Designing a helical minibinder against the ribonuclease VapC

A tryptophan at the end of a helix is the landmark of this site on VapC, a ribonuclease from Verrucomicrobiota. Several leucines lie around it, bordered by polar side chains and a short loop. The binder is a 63-residue miniprotein that meets this surface with two helices. All the structures and binding effects here are computed, and none has been measured.

Target sequence: MILDTNALSALCAHDAAILQQLRRPETAQPWLCFVCLGEYRNGLLNSTRSEQPLATLEQLCSAWGTLHSDDVTVTHYAEIAHQLRVSGRPIPTNDIWIAALARQHAMPILSRDRHFDFVEGIRRLEW

Starting binder sequence: MLSPEEQYKLILVLSKLTQALNDLEEMMKDGNDSEVIKEIYEIVKKIYKELKEFQKEQKELRQ

Modelled complex:
Amino acid sequence: MILDTNALSALCAHDAAILQQLRRPETAQPWLCFVCLGEYRNGLLNSTRSEQPLATLEQLCSAWGTLHSDDVTVTHYAEIAHQLRVSGRPIPTNDIWIAALARQHAMPILSRDRHFDFVEGIRRLEW
Amino acid sequence: MLSPEEQYKLILVLSKLTQALNDLEEMMKDGNDSEVIKEIYEIVKKIYKELKEFQKEQKELRQ
């Protein structure tokens, strides 16, 4: 399952709700992606206490790995962006990239953002 | 193989060990070159390395 930025932030904050999701027996292997890392690191630039969250982030990346874009991702991005445009259901560009990775790798997205429900061919897991 | 929850708990342990190593390094920079502090630093560093190797082995088993 691919984490969105809010799920990543919740893990770095030791949130009880996301920990409860990880305890479920059927929980898929977690993955990070370049989008959520970029957004999370950008958010930390406004923080005066970033050493511990960065240390936790480094350990998360080491343990779970990071999905990056490639030519296949670009194809999924274009198809999803087109589908959302013609259906009149625009979502933020960064969410389209996350959805493209999810579709490419046949992984659900762990997210509270209902925008992902507009994307065909992916599944969203709440936490 | 570790579950996602167990992987997360190990991530937290490793993150705390990183913080402990950073704090020990700062103590040594402040001119505290006590032999005891240096020995503690090397022990914590060894624990960190062994846990990182265990994490790496678990990651390889998932692939």

In the starting model, the binder's first helix lays Y8 and I11 against the target's W64 and nearby leucines, while its second helix makes mostly polar contacts around target Q59, S62 and A63. Every replacement is in the binder. Each mutant is built from and compared with the template, meaning the best design so far.

L14W reduces predicted binding. Binder L14 packs against target Q59, and with tryptophan there the complex can no longer be modelled with confidence. The large, rigid ring may not fit beside Q59, which also hydrogen-bonds to the binder's second helix.

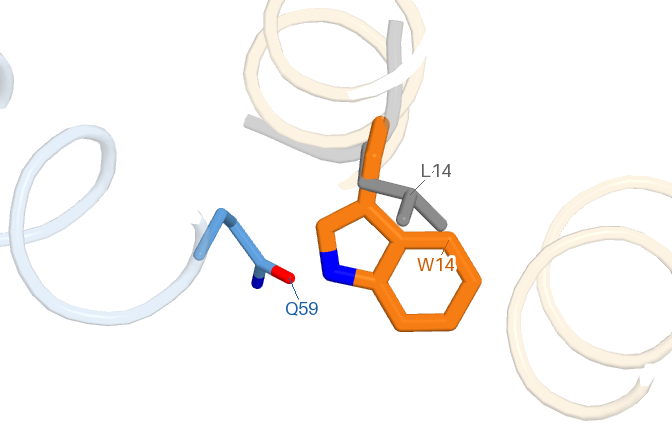
L14W beside target Q59, with the old side chain in gray, the new one in orange and target residues in blue. Here and below, any dashes link polar atoms that lie close in one sampled model; the text goes by what most predictions agree on, which may be fewer bonds.

With I11A, predicted binding improves greatly. The isoleucine touches target Q59, L60, A63 and W64, whereas alanine reaches only Q59 and L60. Meanwhile Q55, on the binder's second helix, gains a hydrogen bond to the backbone of target Q59 and packs against target S62. A plausible reading is that isoleucine props the binder away from the surface and a methyl group lets it settle. This mutant becomes the template.

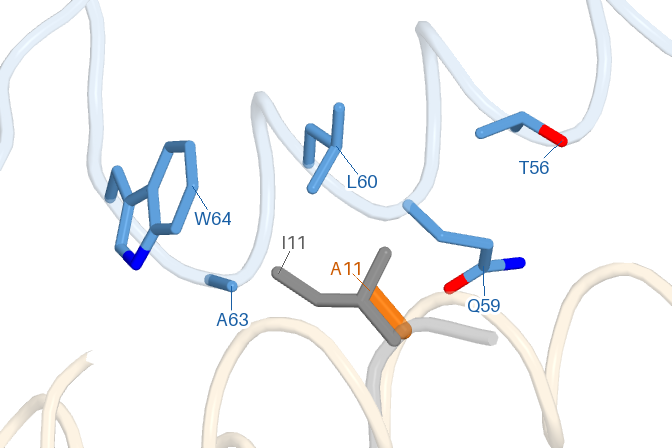
I11A with target T56, Q59, L60, A63 and W64.

Y8F/A11L brings a large reduction in predicted binding. In the template, binder Y8 packs among target L11, L19, L22 and W64 and hydrogen-bonds to target H14 and the backbone of target L11. The mutant removes its hydroxyl and puts bulk back at position 11, against target Q59 and L60. No reliable binding mode emerges, and this pair alone cannot show which replacement is responsible.

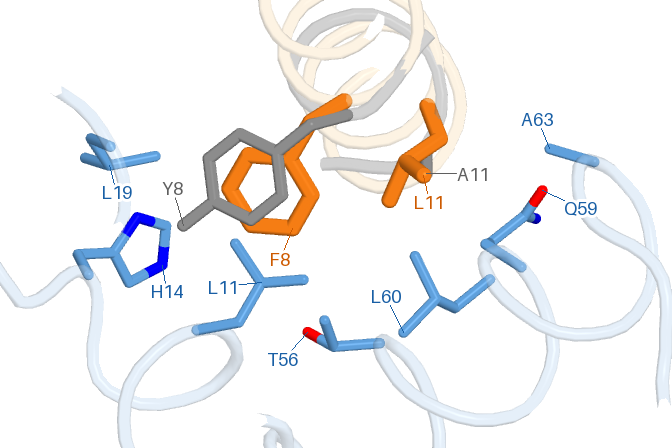
Y8F/A11L among target L11, H14, L19, Q59 and L60.

Predicted binding is sharply reduced by S15G. Binder S15 hydrogen-bonds to target Q52 and T56 and packs against target A55 and T56. Glycine keeps only a backbone hydrogen bond to Q52. New contacts from binder T18 to target A55 and from binder Q19 to target E51 do not make up for it. The loss probably reflects the missing serine side chain, and perhaps also glycine's tendency to loosen a helix.

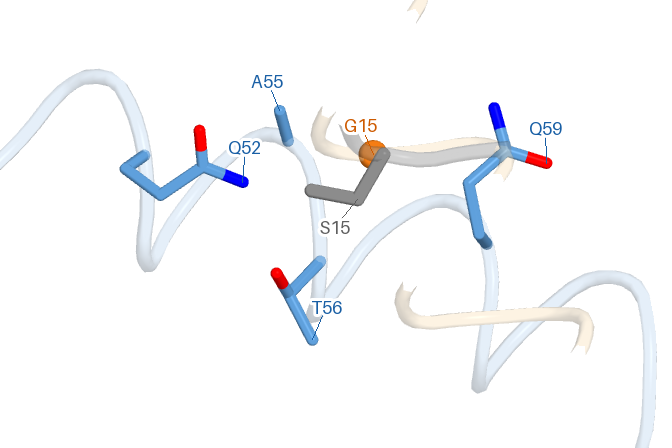
S15G facing target Q52, A55, T56 and Q59.

For Q7I/Y8L, predicted binding is much reduced. Binder Q7 hydrogen-bonds to target Q29 and W64 and packs against the tryptophan, next to the patch that Y8 covers. Isoleucine has no polar group for those bonds, and leucine is shorter than tyrosine and not aromatic. Either could matter, but the mutant's placement is too uncertain to tell.

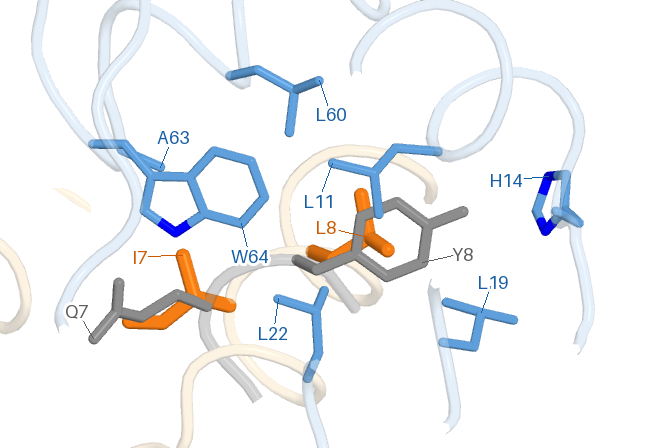
Q7I/Y8L near target L11, H14, L19, L22 and W64.

P4E also reduces predicted binding heavily. Binder P4, at the start of the first helix, rests against T27 and P30 in the target loop. Glutamate swaps a compact, rigid ring for a flexible, charged chain, and the model finds no dependable pose. The proline may serve both to fit the loop and to fix the beginning of the helix.

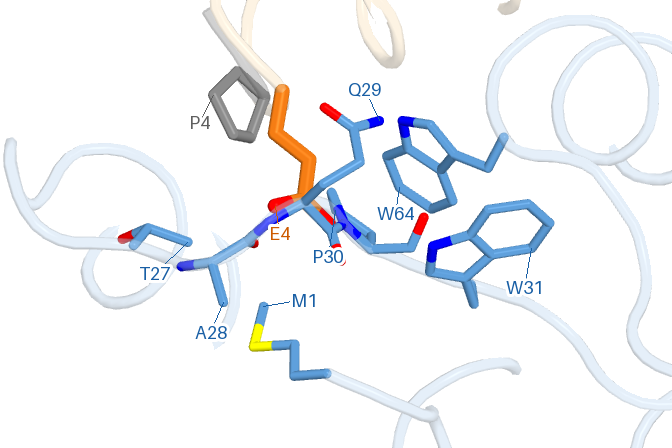
P4E laid onto the template's pose, beside target T27, A28, Q29 and P30.

R62Y leaves predicted binding essentially unchanged. Near the end of the binder's second helix, tyrosine does what arginine does, packing against target Q29 and hydrogen-bonding to the backbone of target A63. Binder Q63 picks up a contact with target W31, while binder Q55 loses its contacts with target A63 and the Q59 backbone. The positive charge appears dispensable here, but with no gain the template keeps R62.

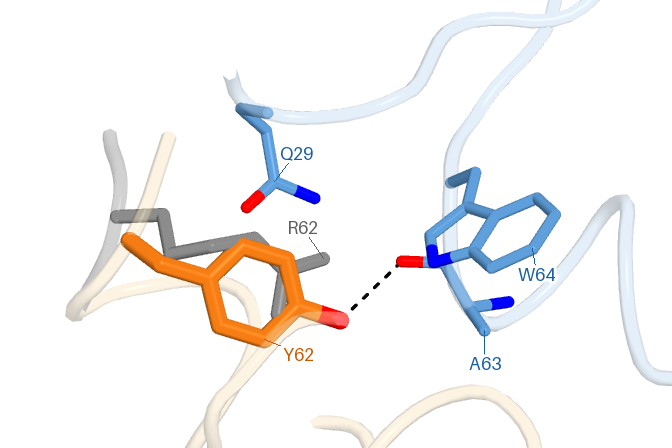
R62Y with target Q29, A63 and W64.

K52R preserves the charge, yet predicted binding is reduced. Binder K52 hydrogen-bonds to both Q59 and S62 of the target, and arginine keeps only the bond to S62. Binder Q55 also loses its bond to the target Q59 backbone, and binder S15 stops packing against target T56. Lysine's small tip seems to suit this polar network better than a broad guanidinium group.

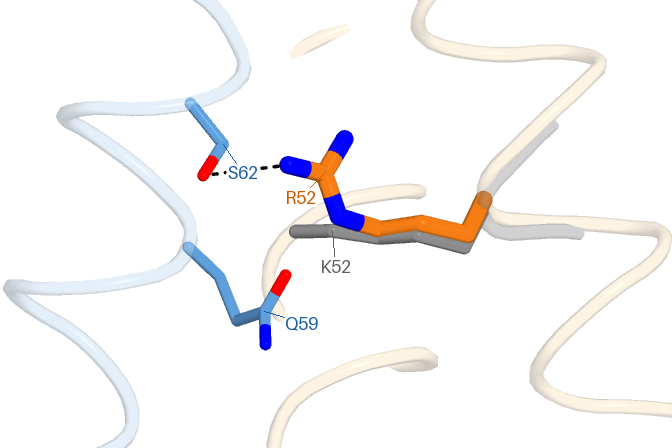
K52R next to target Q59 and S62.

Q19V improves predicted binding. Binder Q19 only grazes target E51 and Q52, while valine packs against both, presumably along the carbon parts of their side chains. Binder T18 also comes into contact with target A55. The gain comes even though binder S15 loses its bond to the target T56 backbone and binder D23 moves near the like-charged target E51. The template now carries I11A/Q19V.

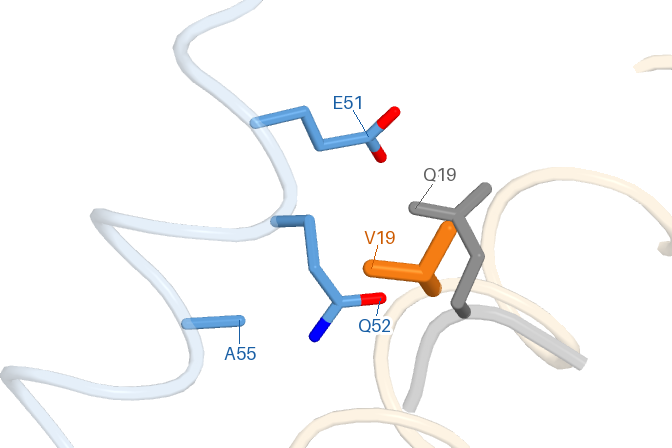
Q19V against target E51, Q52 and A55.

Predicted binding is reduced with R62V. Arginine reaches target Q29 and the A63 backbone, but valine makes no lasting contact with the target, and binder Q55 slips off target S62 and A63. Since tyrosine is tolerated here, the position probably needs reach and a hydrogen-bond donor, and valine has neither.

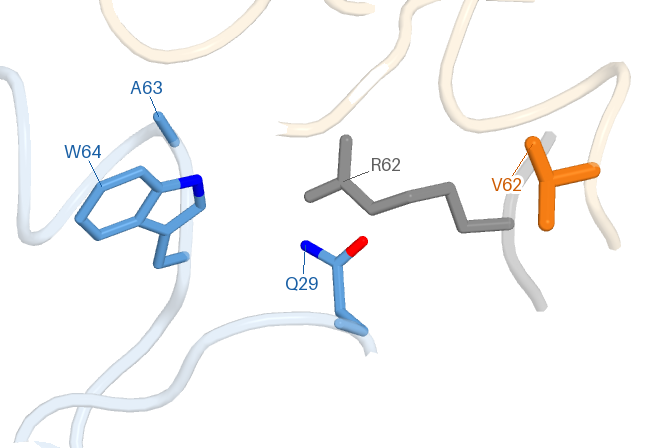
R62V near target Q29, A63 and W64.

P4H/R62M reduces predicted binding by a wide margin. Histidine keeps the proline's contacts with target T27 and P30, adds A28 and Q29, and hydrogen-bonds to the T27 backbone. Methionine loses the arginine's bond to target A63 and hardly reaches Q29. Elsewhere, binder E5 leaves target L22, binder Q7 loses its bond to target Q29, and binder Q55 leaves target S62. Both ends of the binder are disturbed, so the loss cannot be assigned to either replacement.

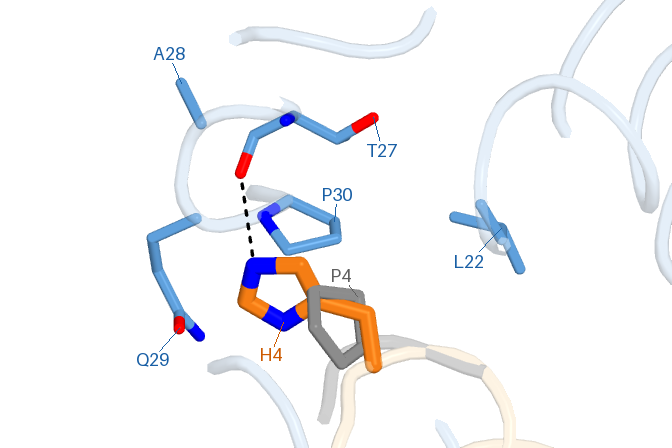
The P4H replacement of P4H/R62M, with target L22 and the loop from T27 to P30.

With L12V/E26K, predicted binding is improved. Valine at binder position 12 packs against target H14 just as leucine does, and neither glutamate nor lysine at position 26 has a steady target contact. The contacts do not explain the gain, and neither replacement can be credited separately. Both join the template.

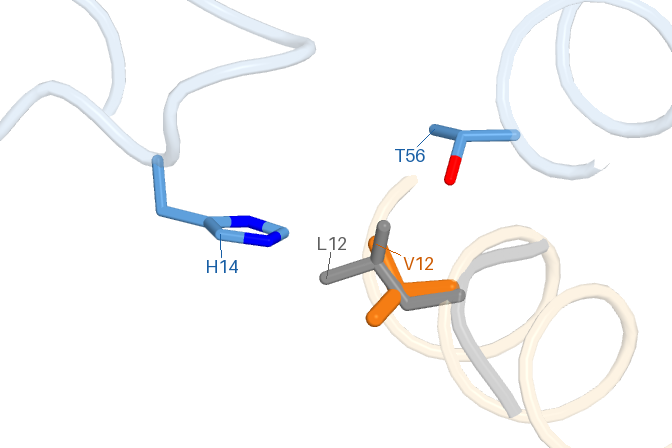
The L12V replacement of L12V/E26K, with target H14 and T56.

Y8F by itself leaves predicted binding about the same. Phenylalanine gives up the hydrogen bonds to target H14 and the L11 backbone, but packs against target L11, H14, L19, L60 and W64. Its contact with target L22 goes, as does binder T18's contact with target A55. The hydroxyl therefore looks optional. That points to A11L as the likelier cause of the loss in Y8F/A11L, although the template has changed since then. Y8 stays.

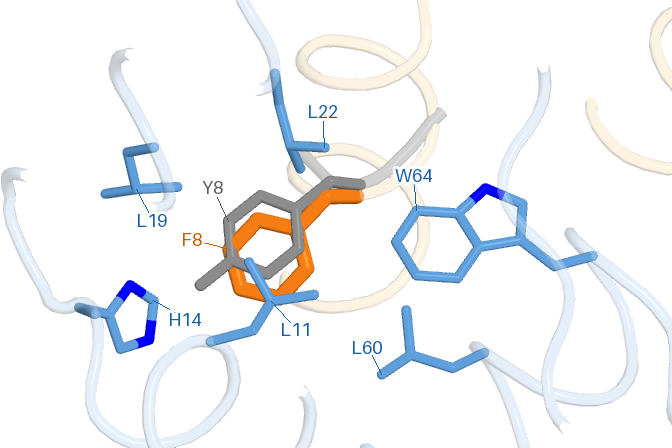
Y8F among target L11, H14, L19, L22, L60 and W64.

S15G, made on the current template, again reduces predicted binding sharply. The serine's contacts with target Q52, A55 and T56 shrink to a backbone hydrogen bond with Q52, and binder Y8 comes away from target L22. The same result in two backgrounds strengthens the case that this small polar side chain helps seat the helix.

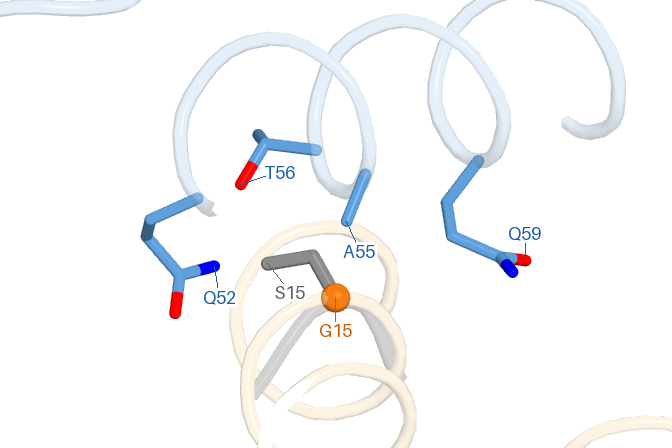
S15G in the later template, facing target Q52, A55, T56 and Q59.

P4K reduces predicted binding. Lysine extends the proline's contacts with target T27 and P30 to L22 and Q29, and hydrogen-bonds to the backbone of target R24 and T27. However, binder E5 stops packing against target L22, and binder Q7 against target W64. As in the histidine mutant, extra loop contacts come with losses next door. Together with P4E, this suggests that proline's compact, rigid shape matters more than added reach or either charge.

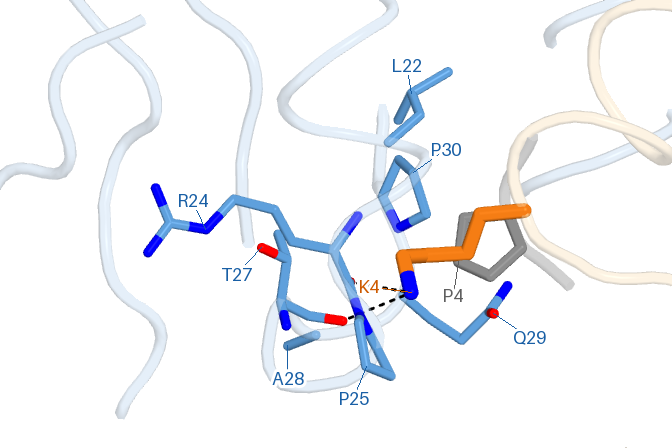
P4K along target L22, R24, T27, Q29 and P30.

Predicted binding is greatly reduced by Y8S. Serine retains a hydroxyl but is far too short to cover target L11, L19, L22 and W64 as tyrosine does, and no convincing complex is modelled. Set beside the neutral Y8F, this implies that the ring is what counts at binder position 8.

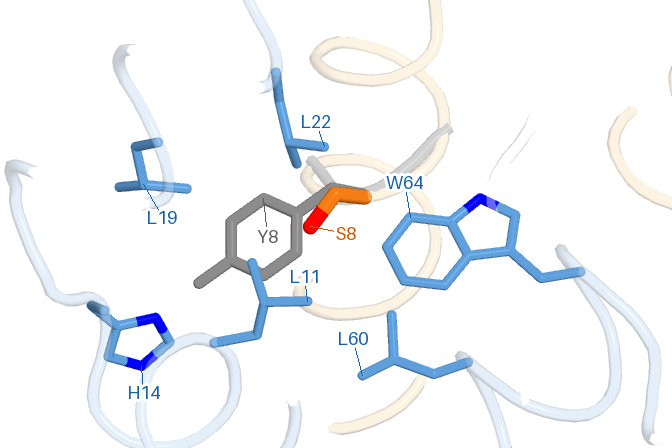
Y8S laid onto the template's pose, with target L11, H14, L19, L22, L60 and W64.

E5S reduces predicted binding. Serine still touches target L22 and R23, as binder E5 does, but cannot form the glutamate's salt bridge with R23. Because the packing partners stay the same, the lost charge pair is the likeliest cause.

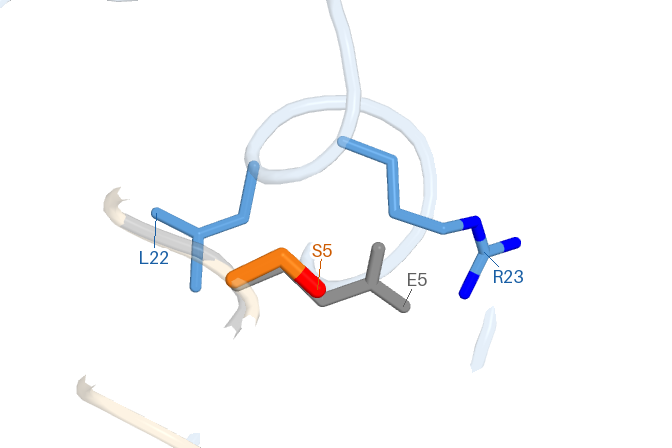
E5S beside target L22 and R23.

The best design overall is I11A/L12V/Q19V/E26K. Its interface is modelled with confidence, and its predicted binding is greatly improved over the start.

Final binder sequence: MLSPEEQYKLAVVLSKLTVALNDLEKMMKDGNDSEVIKEIYEIVKKIYKELKEFQKEQKELRQ

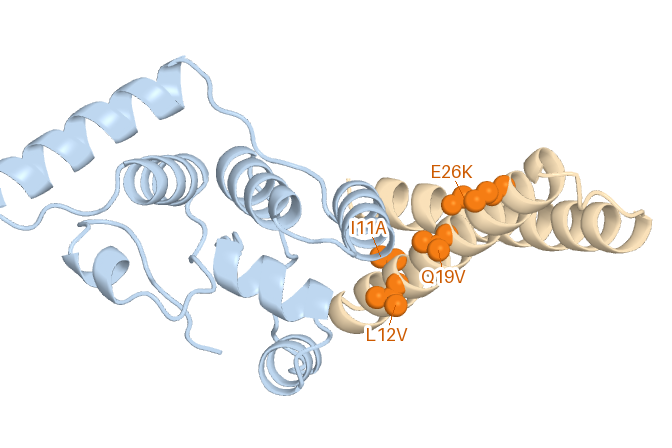
The final complex, with the target in pale blue, the binder in pale orange and the side chains that differ from the start as orange spheres.

For this target, the predictions favor a first helix with an aromatic ring, tyrosine or phenylalanine, at binder position 8 to cover target W64 and the nearby leucines. Further along, they favor small residues: alanine at 11 against target Q59 and L60, serine at 15 to hydrogen-bond with target Q52 and T56, and valine at 19 against target E51 and Q52. At the start of that helix, they favor proline at 4 against the loop and glutamate at 5 to pair with target R23. Binder Q7 and the V12/K26 pair are reasonable to keep, though none of these is tested alone.

On the second helix, the models prefer lysine at 52 to bridge target Q59 and S62, and a long hydrogen-bond donor, arginine or tyrosine, at 62 to reach the target A63 backbone. They disfavor bulk at 11, tryptophan at 14, glycine at 15, short side chains at 5, 8 or 62, and long charged ones at 4. A replacement that touches more of the target is not necessarily predicted to bind better, so check what happens to its neighbors' contacts too.